Editing a minibinder against a HEAT repeat protein

The target was a HEAT repeat domain-containing protein from Carnobacterium maltaromaticum.

Target sequence: MYNELDNYLSSEFSVDYWSDEGINIAVTTVENFSEDDWKLLVINASEKSPDWQVKLANVLGDFTTENSVSILISLLGSSNDEVIEAAIDSIRGMTHLDVFKNTEVRKLISVKMDQLKDKNSLLTNLIINDLKEKLVDREK

Starting binder: MKKSKAELKKLAKKLKEALLEYGGEGKESKVKEFKKYARELAKAVDNSRVSVFLYIRQLERAFKEKGIDSSEEIAEELIEAALQ

The two are predicted to dock like this:
Amino acid sequence: MYNELDNYLSSEFSVDYWSDEGINIAVTTVENFSEDDWKLLVINASEKSPDWQVKLANVLGDFTTENSVSILISLLGSSNDEVIEAAIDSIRGMTHLDVFKNTEVRKLISVKMDQLKDKNSLLTNLIINDLKEKLVDREK
Amino acid sequence: MKKSKAELKKLAKKLKEALLEYGGEGKESKVKEFKKYARELAKAVDNSRVSVFLYIRQLERAFKEKGIDSSEEIAEELIEAALQ
């Protein structure tokens, strides 16, 4: 149910709880989504807080569907680098989807990867390099 | 709260040993154990709650989906960053 997910992601969680248990509860909730639930998620996700959006991006990495990837791509429009990074991390598991044949989608991802380079973190570089390789392989 | 370099080296050793011991046996309780070590190393690199989750997820995915060799490469990079 969309409202159940929204209320859950609005909670404050430690990274320990979220990584060990909390994300799995959210995944189970999304596994039970109807088409109306997905529509509500698509409509509302971009207006939520950055912390809510990061947790959503984490969850959507387990759903390789058109609805999931469209939300992840919309989150790339965020002004918050943590949201962008979380979305890119989840997208790297989905590069086989037809949406990534679209040149405009690939350009958007490239622009956002460049924006993240200023973070200069090990993790950011791992995520960026992995996605770059997968998108290059897709073009071949 | 900030761990010493000696403590970080201990955690790095425990992470590497856990990956070698558990990668071939696949017990879920062992996955939870190495995530604990990785979480503490990740906090030393970047103490953002979001960034720490992404490090843990990167290692868990590499361990479960890409095999032990890939997880060892990611773990070595994390350890180097934490000890710099």
């Amino acid at each position: 149910m969309y409202n159940e997910l929204d209320n859950y992601l609005s909670s404050e969680f430690s990274v320990d709880y979220w990584s060990d248990e909390g994300i799995n509860i959210a995944v189970t909730t999304v596994e039970n989504f109807s088409e109306d639930d997905w529509k509500l998620l698509v409509i509302n996700a971009s207006e939520k807080s950055p912390d809510w959006q990061v947790k959503l991006a984490n969850v959507l990495g387990d759903f390789t569907t058109e609805n999931s990837v469209s939300i992840l791509i919309s989150l790339l429009g965020s002004s918050n680098d943590e949201v962008i990074e979380a979305a890119i991390d989840s997208i790297r598991g989905m590069t086989h989807l037809d949406v990534f044949k679209n040149t405009e989608v690939r350009k958007l991802i490239s622009v956002k990867m460049d924006q993240l380079k200023d973070k200069n973190s090990l993790l950011t570089n791992l995520i960026i390099n992995d996605l770059k390789e997968k998108l290059v392989d897709r073009e071949k | 709260m900030k761990k010493s370099k000696a403590e970080l080296k201990k955690l790095a050793k425990k992470l590497k040993e856990a990956l070698l011991e558990y990668g071939g046996e696949g017990k879920e309780s062992k996955v939870k154990e190495f995530k604990k070590y990785a979480r503490e190393l990740a906090k030393a690199v970047d103490n953002s709650r979001v960034s720490v989750f992404l490090y843990i997820r990167q290692l868990e995915r590499a361990f479960k989906e890409k095999g032990i060799d890939s997880s060892e490469e990611i773990a070595e990079e994390l350890i180097e960053a934490a000890l710099q």

Every structure and binding outcome here was computed, and none was confirmed by experiment.

The first candidate, R49F/F53Q/Y55Q, reduced predicted binding relative to the start. The binder's Phe53 had rested against target Trp18, Ser19, Ile23 and Asn58, and its Tyr55 against target Leu122 and Leu123. Swapping both rings on helix 3 for polar glutamine probably sacrificed hydrophobic packing, though the variant could not be placed reliably.

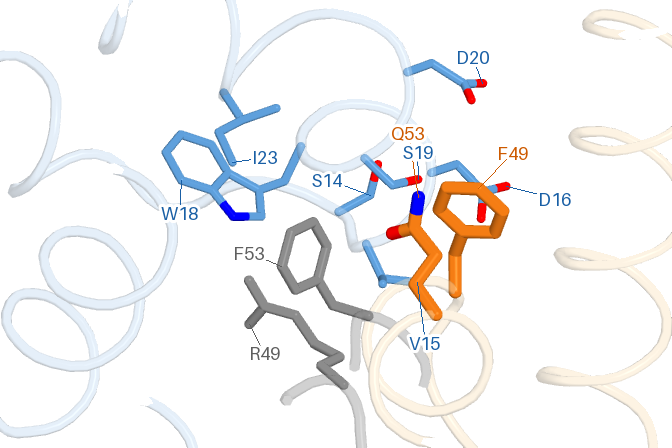
F53Q and R49F overlaid on the earlier pose, with old side chains gray, new ones orange and target residues, including Val15, Trp18 and Ile23, blue. In every panel, a dashed line is a polar contact in that particular model; only those that persist from model to model count as bonds in the text.

R49F/V50Q/V52W was also computed to be unfavorable. The binder's Val50 had touched target Val54 and Glu82, and its Val52 target Val15. Larger side chains may not have fitted, but the new arrangement was uncertain, and R49F could have contributed both times.

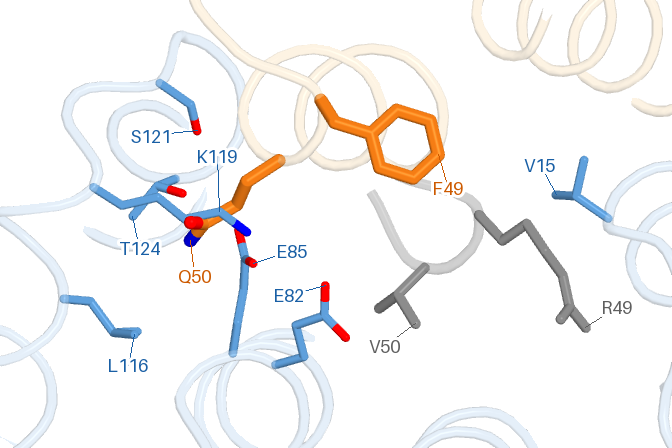
R49F and V50Q on the earlier pose, near target Val15 and Glu82.

With S48K/R61M/K66H, predicted binding fell. The replaced side chains had supplied, respectively, a hydrogen bond to target Glu82 and salt bridges to target Asp89 and Asp130. No dependable pose emerged, so blaming those losses remained an inference.

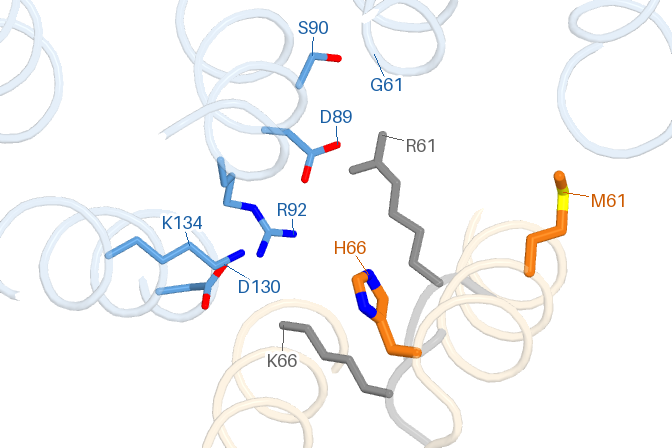
R61M and K66H on the earlier pose, near target Asp89, Arg92 and Asp130.

S51L/L54I/R61W improved predicted binding and became the running best. On binder helix 3, Leu51 settled against target Glu85 and Leu123, where serine had made little contact, and Ile54 traded target Leu123 for Ile127. Replacing binder Arg61 removed a salt bridge to target Asp89, but also a like charge beside target Arg92. Fuller packing and less repulsion could both have helped.

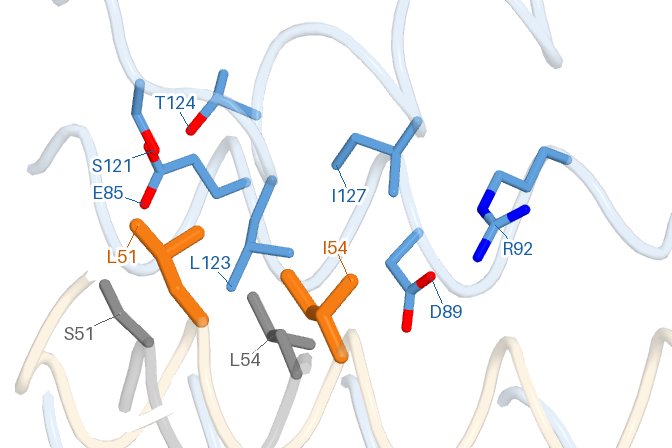
L54I and S51L with target Glu85, Asp89, Leu123 and Ile127.

The next candidate, R39K/E77D/A81V, was computed to be unfavorable. Arg39, on binder helix 2, had paired with target Asp16 and Asp20 and hydrogen-bonded to Ser19, while both helix 4 positions only grazed the target. Lysine keeps the charge but may span several partners less well than arginine. Its own contacts were unresolved.

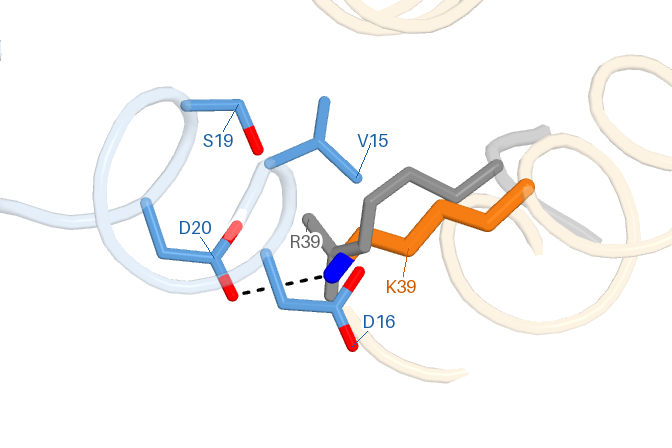
R39K with target Asp16, Ser19 and Asp20.

R49P/Q58R/I68V was computed to be favorable and was carried forward. Binder Arg58 now lay against target Arg92 despite their like charges, and binder Ile56 reached target Ser19. Yet the binder's Pro49 gave up bonds to target Phe13 and Asp51, and its Val68 had no steady partner, so the contacts did not clearly explain the gain.

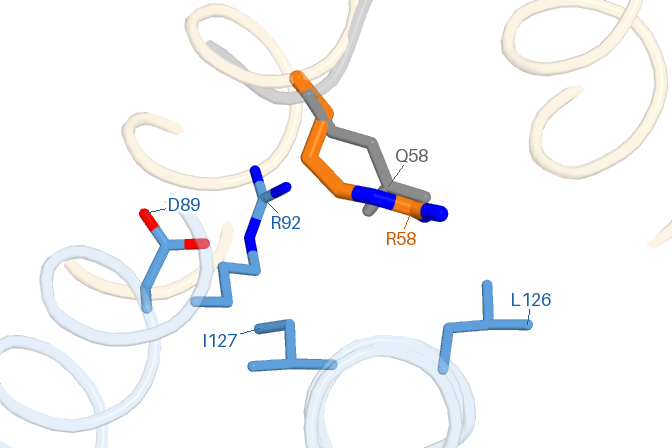
Q58R with target Asp89, Arg92 and Ile127.

K32E/L51I/R57K sharply reduced predicted binding. Binder Arg57 had linked target Asn58, Asp89 and Ser90, a network lysine might not sustain. K32E put a negative charge where lysine had touched target Asp20, and L51I reshaped a side chain facing target Leu123. Each could have hurt, and no trustworthy pose remained.

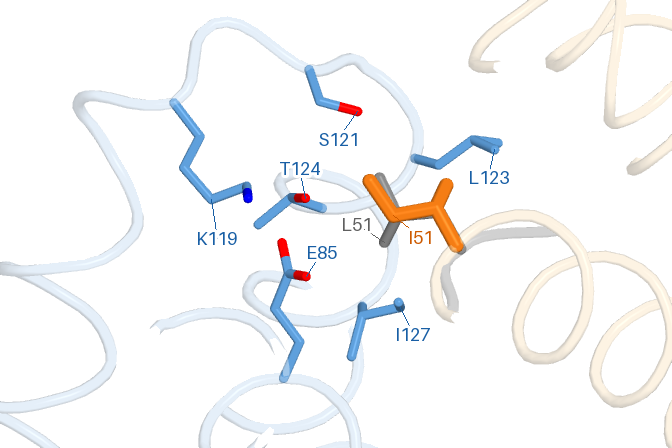
L51I on the earlier pose, near target Glu85 and Leu123.

Predicted binding improved with Y22W/V50T/I56A, making it the running best. Binder Thr50 kept valine's contacts with target Val54 and Glu82 and added a hydrogen bond to that glutamate, plausibly suiting a partly polar site. The binder's Ala56 scarcely reached target Ser19, but its Lys35 and Arg39 engaged that serine more fully. Its Trp22 made no lasting contact.

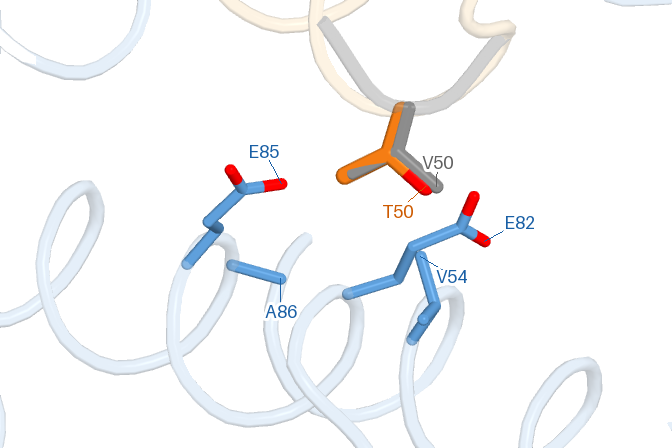
V50T with target Val54 and Glu82.

K32Y/Y55I was computed to be unfavorable. Binder Tyr32 could not keep lysine's salt bridge to target Glu21. Binder Ile55 reached only target Leu123, whereas tyrosine had also covered Leu126 and Ile127. Either loss may have outweighed the packing gained elsewhere.

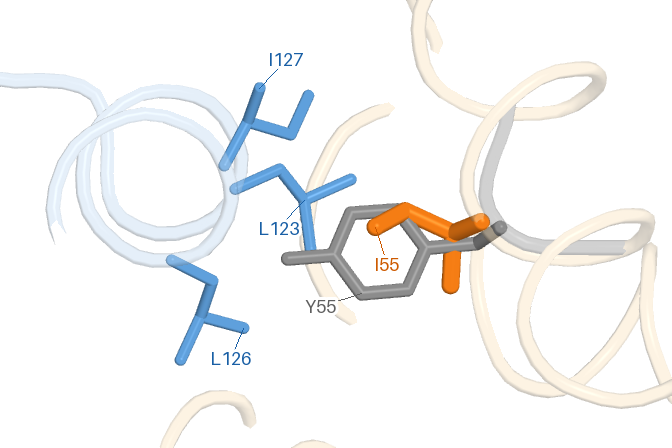
Y55I with target Leu123, Leu126 and Ile127.

K27T/Y55F improved predicted binding, and both edits were kept. Binder Phe55 still covered target Leu123, Leu126 and Ile127, suggesting that this hydrophobic patch suited a ring and had no need of the hydroxyl. Binder Arg58 also gained a salt bridge to target Asp89. K27T involved no steady target contact, though an indirect contribution was possible.

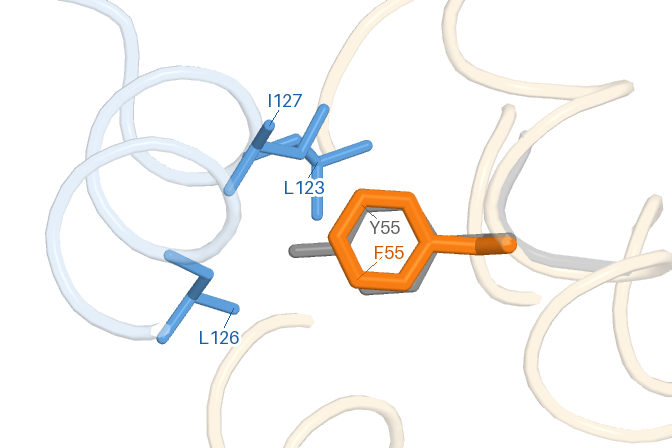
Y55F with target Leu123, Leu126 and Ile127.

With K2N/K30N/V45I, predicted binding dropped steeply. Binder Ile45 touched target Leu122 and Leu123 as valine had, and neither asparagine engaged the target. Salt bridges from binder Lys66 and Asp69 to target Asp62 and Arg92 disappeared. Removing lysines might also have weakened attraction to this acidic target, but contacts at the edited sites did not explain so large a drop.

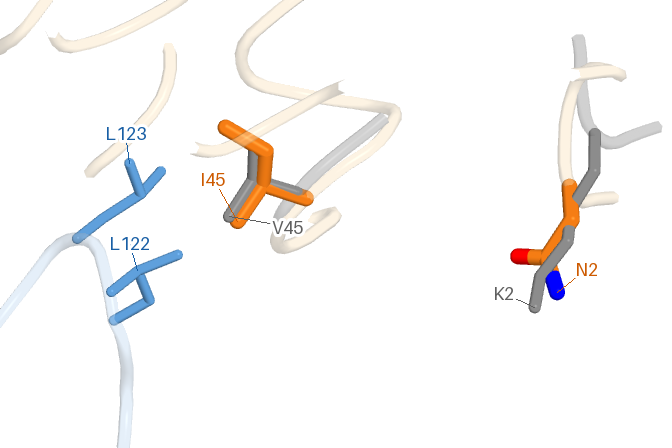
V45I and K2N with target Leu122 and Leu123.

K3Y/G23A/F63V reduced predicted binding. None of these positions had held a steady target contact, and the new tyrosine merely brushed target Leu122. Contacts shifted elsewhere, with binder Phe55 losing target Ile127 and binder Leu78 gaining target Leu123 and Leu126. The effect was probably indirect.

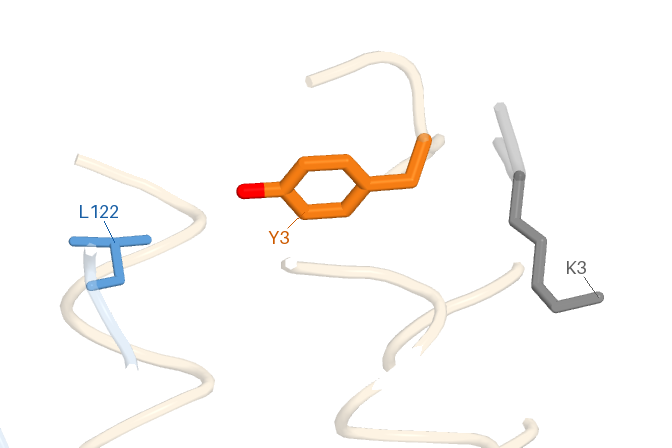
K3Y near target Leu122, with the old binder overlaid on the new pose.

L51A/R58L/L78V was computed to be strongly unfavorable. Binder Arg58 had formed salt bridges with target Asp89 and Asp130, which leucine cannot make, and alanine offered less bulk than binder Leu51 against target Glu85 and Leu123. Binder Leu78 had been marginal, making the other two edits likelier causes, although the complex could not be modelled with confidence.

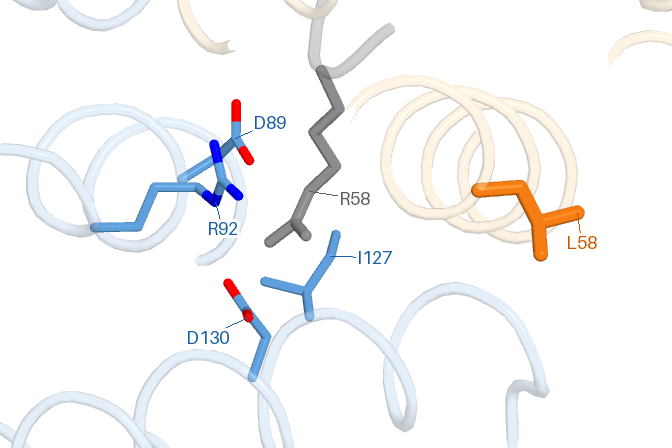
R58L on the earlier pose, near target Asp89, Arg92 and Asp130.

A18G/V45I greatly reduced predicted binding. Binder Ala18 had no regular target partner, but glycine could have loosened helix 1. Binder Val45 had sat against target Leu122 and Leu123, and a second large drop involving isoleucine suggested limited room there. However, V45I was never tested alone, and this candidate's placement was uncertain.

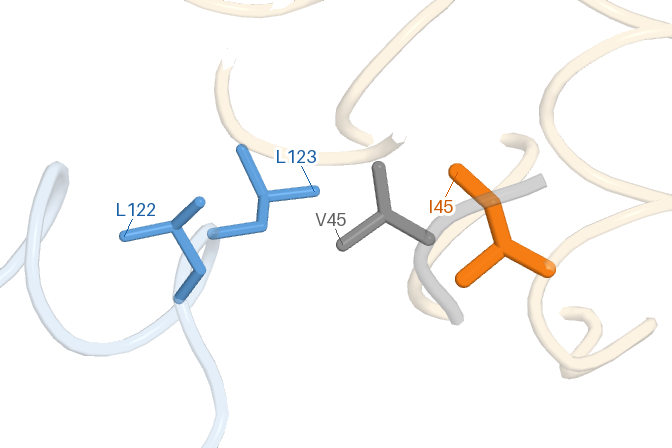
V45I with target Leu122 and Leu123.

Predicted binding was also much reduced by K32R/K35R/F53G. The binder's lysines had engaged target Ser19, Asp20 and Glu21, and arginine at least preserved their charge. Glycine removed the whole ring facing target Trp18 and Ile23 and tends to destabilize helices. It seemed the likeliest cause, with no reliable structure to support that reading.

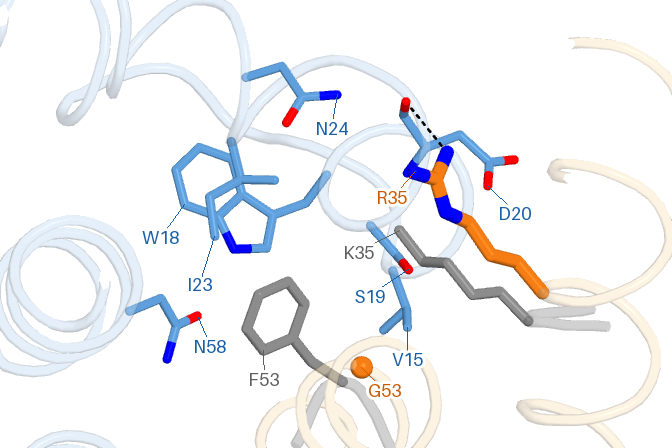
F53G and K35R on the earlier pose, near target Trp18, Ser19 and Ile23.

L51A/I54V/A81E was computed to be highly unfavorable. The binder's shorter Ala51 and Val54 both lost target Glu85, while its Glu81 still touched target Leu122, placing a charge against a hydrophobic side chain. Thinner packing and that mismatch may both have mattered.

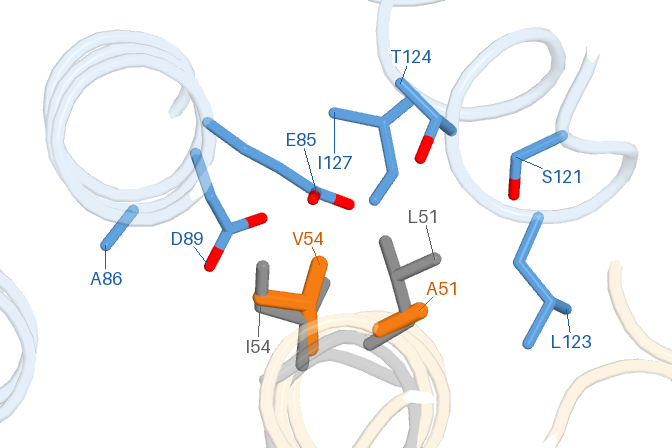
I54V and L51A with target Glu85, Asp89, Leu123 and Ile127.

The best design overall therefore carried Y22W/K27T/R49P/V50T/S51L/L54I/Y55F/I56A/Q58R/R61W/I68V, and its predicted binding was greatly improved over the start.

Final binder: MKKSKAELKKLAKKLKEALLEWGGEGTESKVKEFKKYARELAKAVDNSPTLVFIFARRLEWAFKEKGVDSSEEIAEELIEAALQ

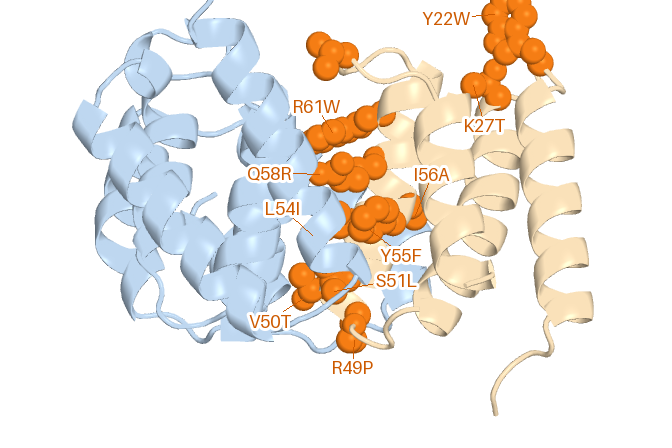
The final complex, with the target pale blue, the binder pale orange and side chains that differ from the start as orange spheres.

For this target, the predictions favored a well-filled hydrophobic face on binder helix 3. That meant Phe53 against target Trp18 and Ile23, Phe55 across target Leu123, Leu126 and Ile127, and the substantial aliphatic side chains of Leu51 and Ile54 reaching target Glu85. Compact residues were preferred at binder positions 45, 50 and 52.

Around that face, they favored positive charges meeting the target's acids: binder Lys32 with target Glu21, binder Arg39 with target Asp16 and Asp20, and binder Arg57 and Arg58 with target Asp89, the latter also reaching Asp130. Because edits always came in groups, these preferences remained inferences. On that footing, the predictions argued against removing the interface phenylalanines, trimming the aliphatic contacts, enlarging the compact positions, dropping the charge at binder position 32, or replacing those networked arginines, even with lysine.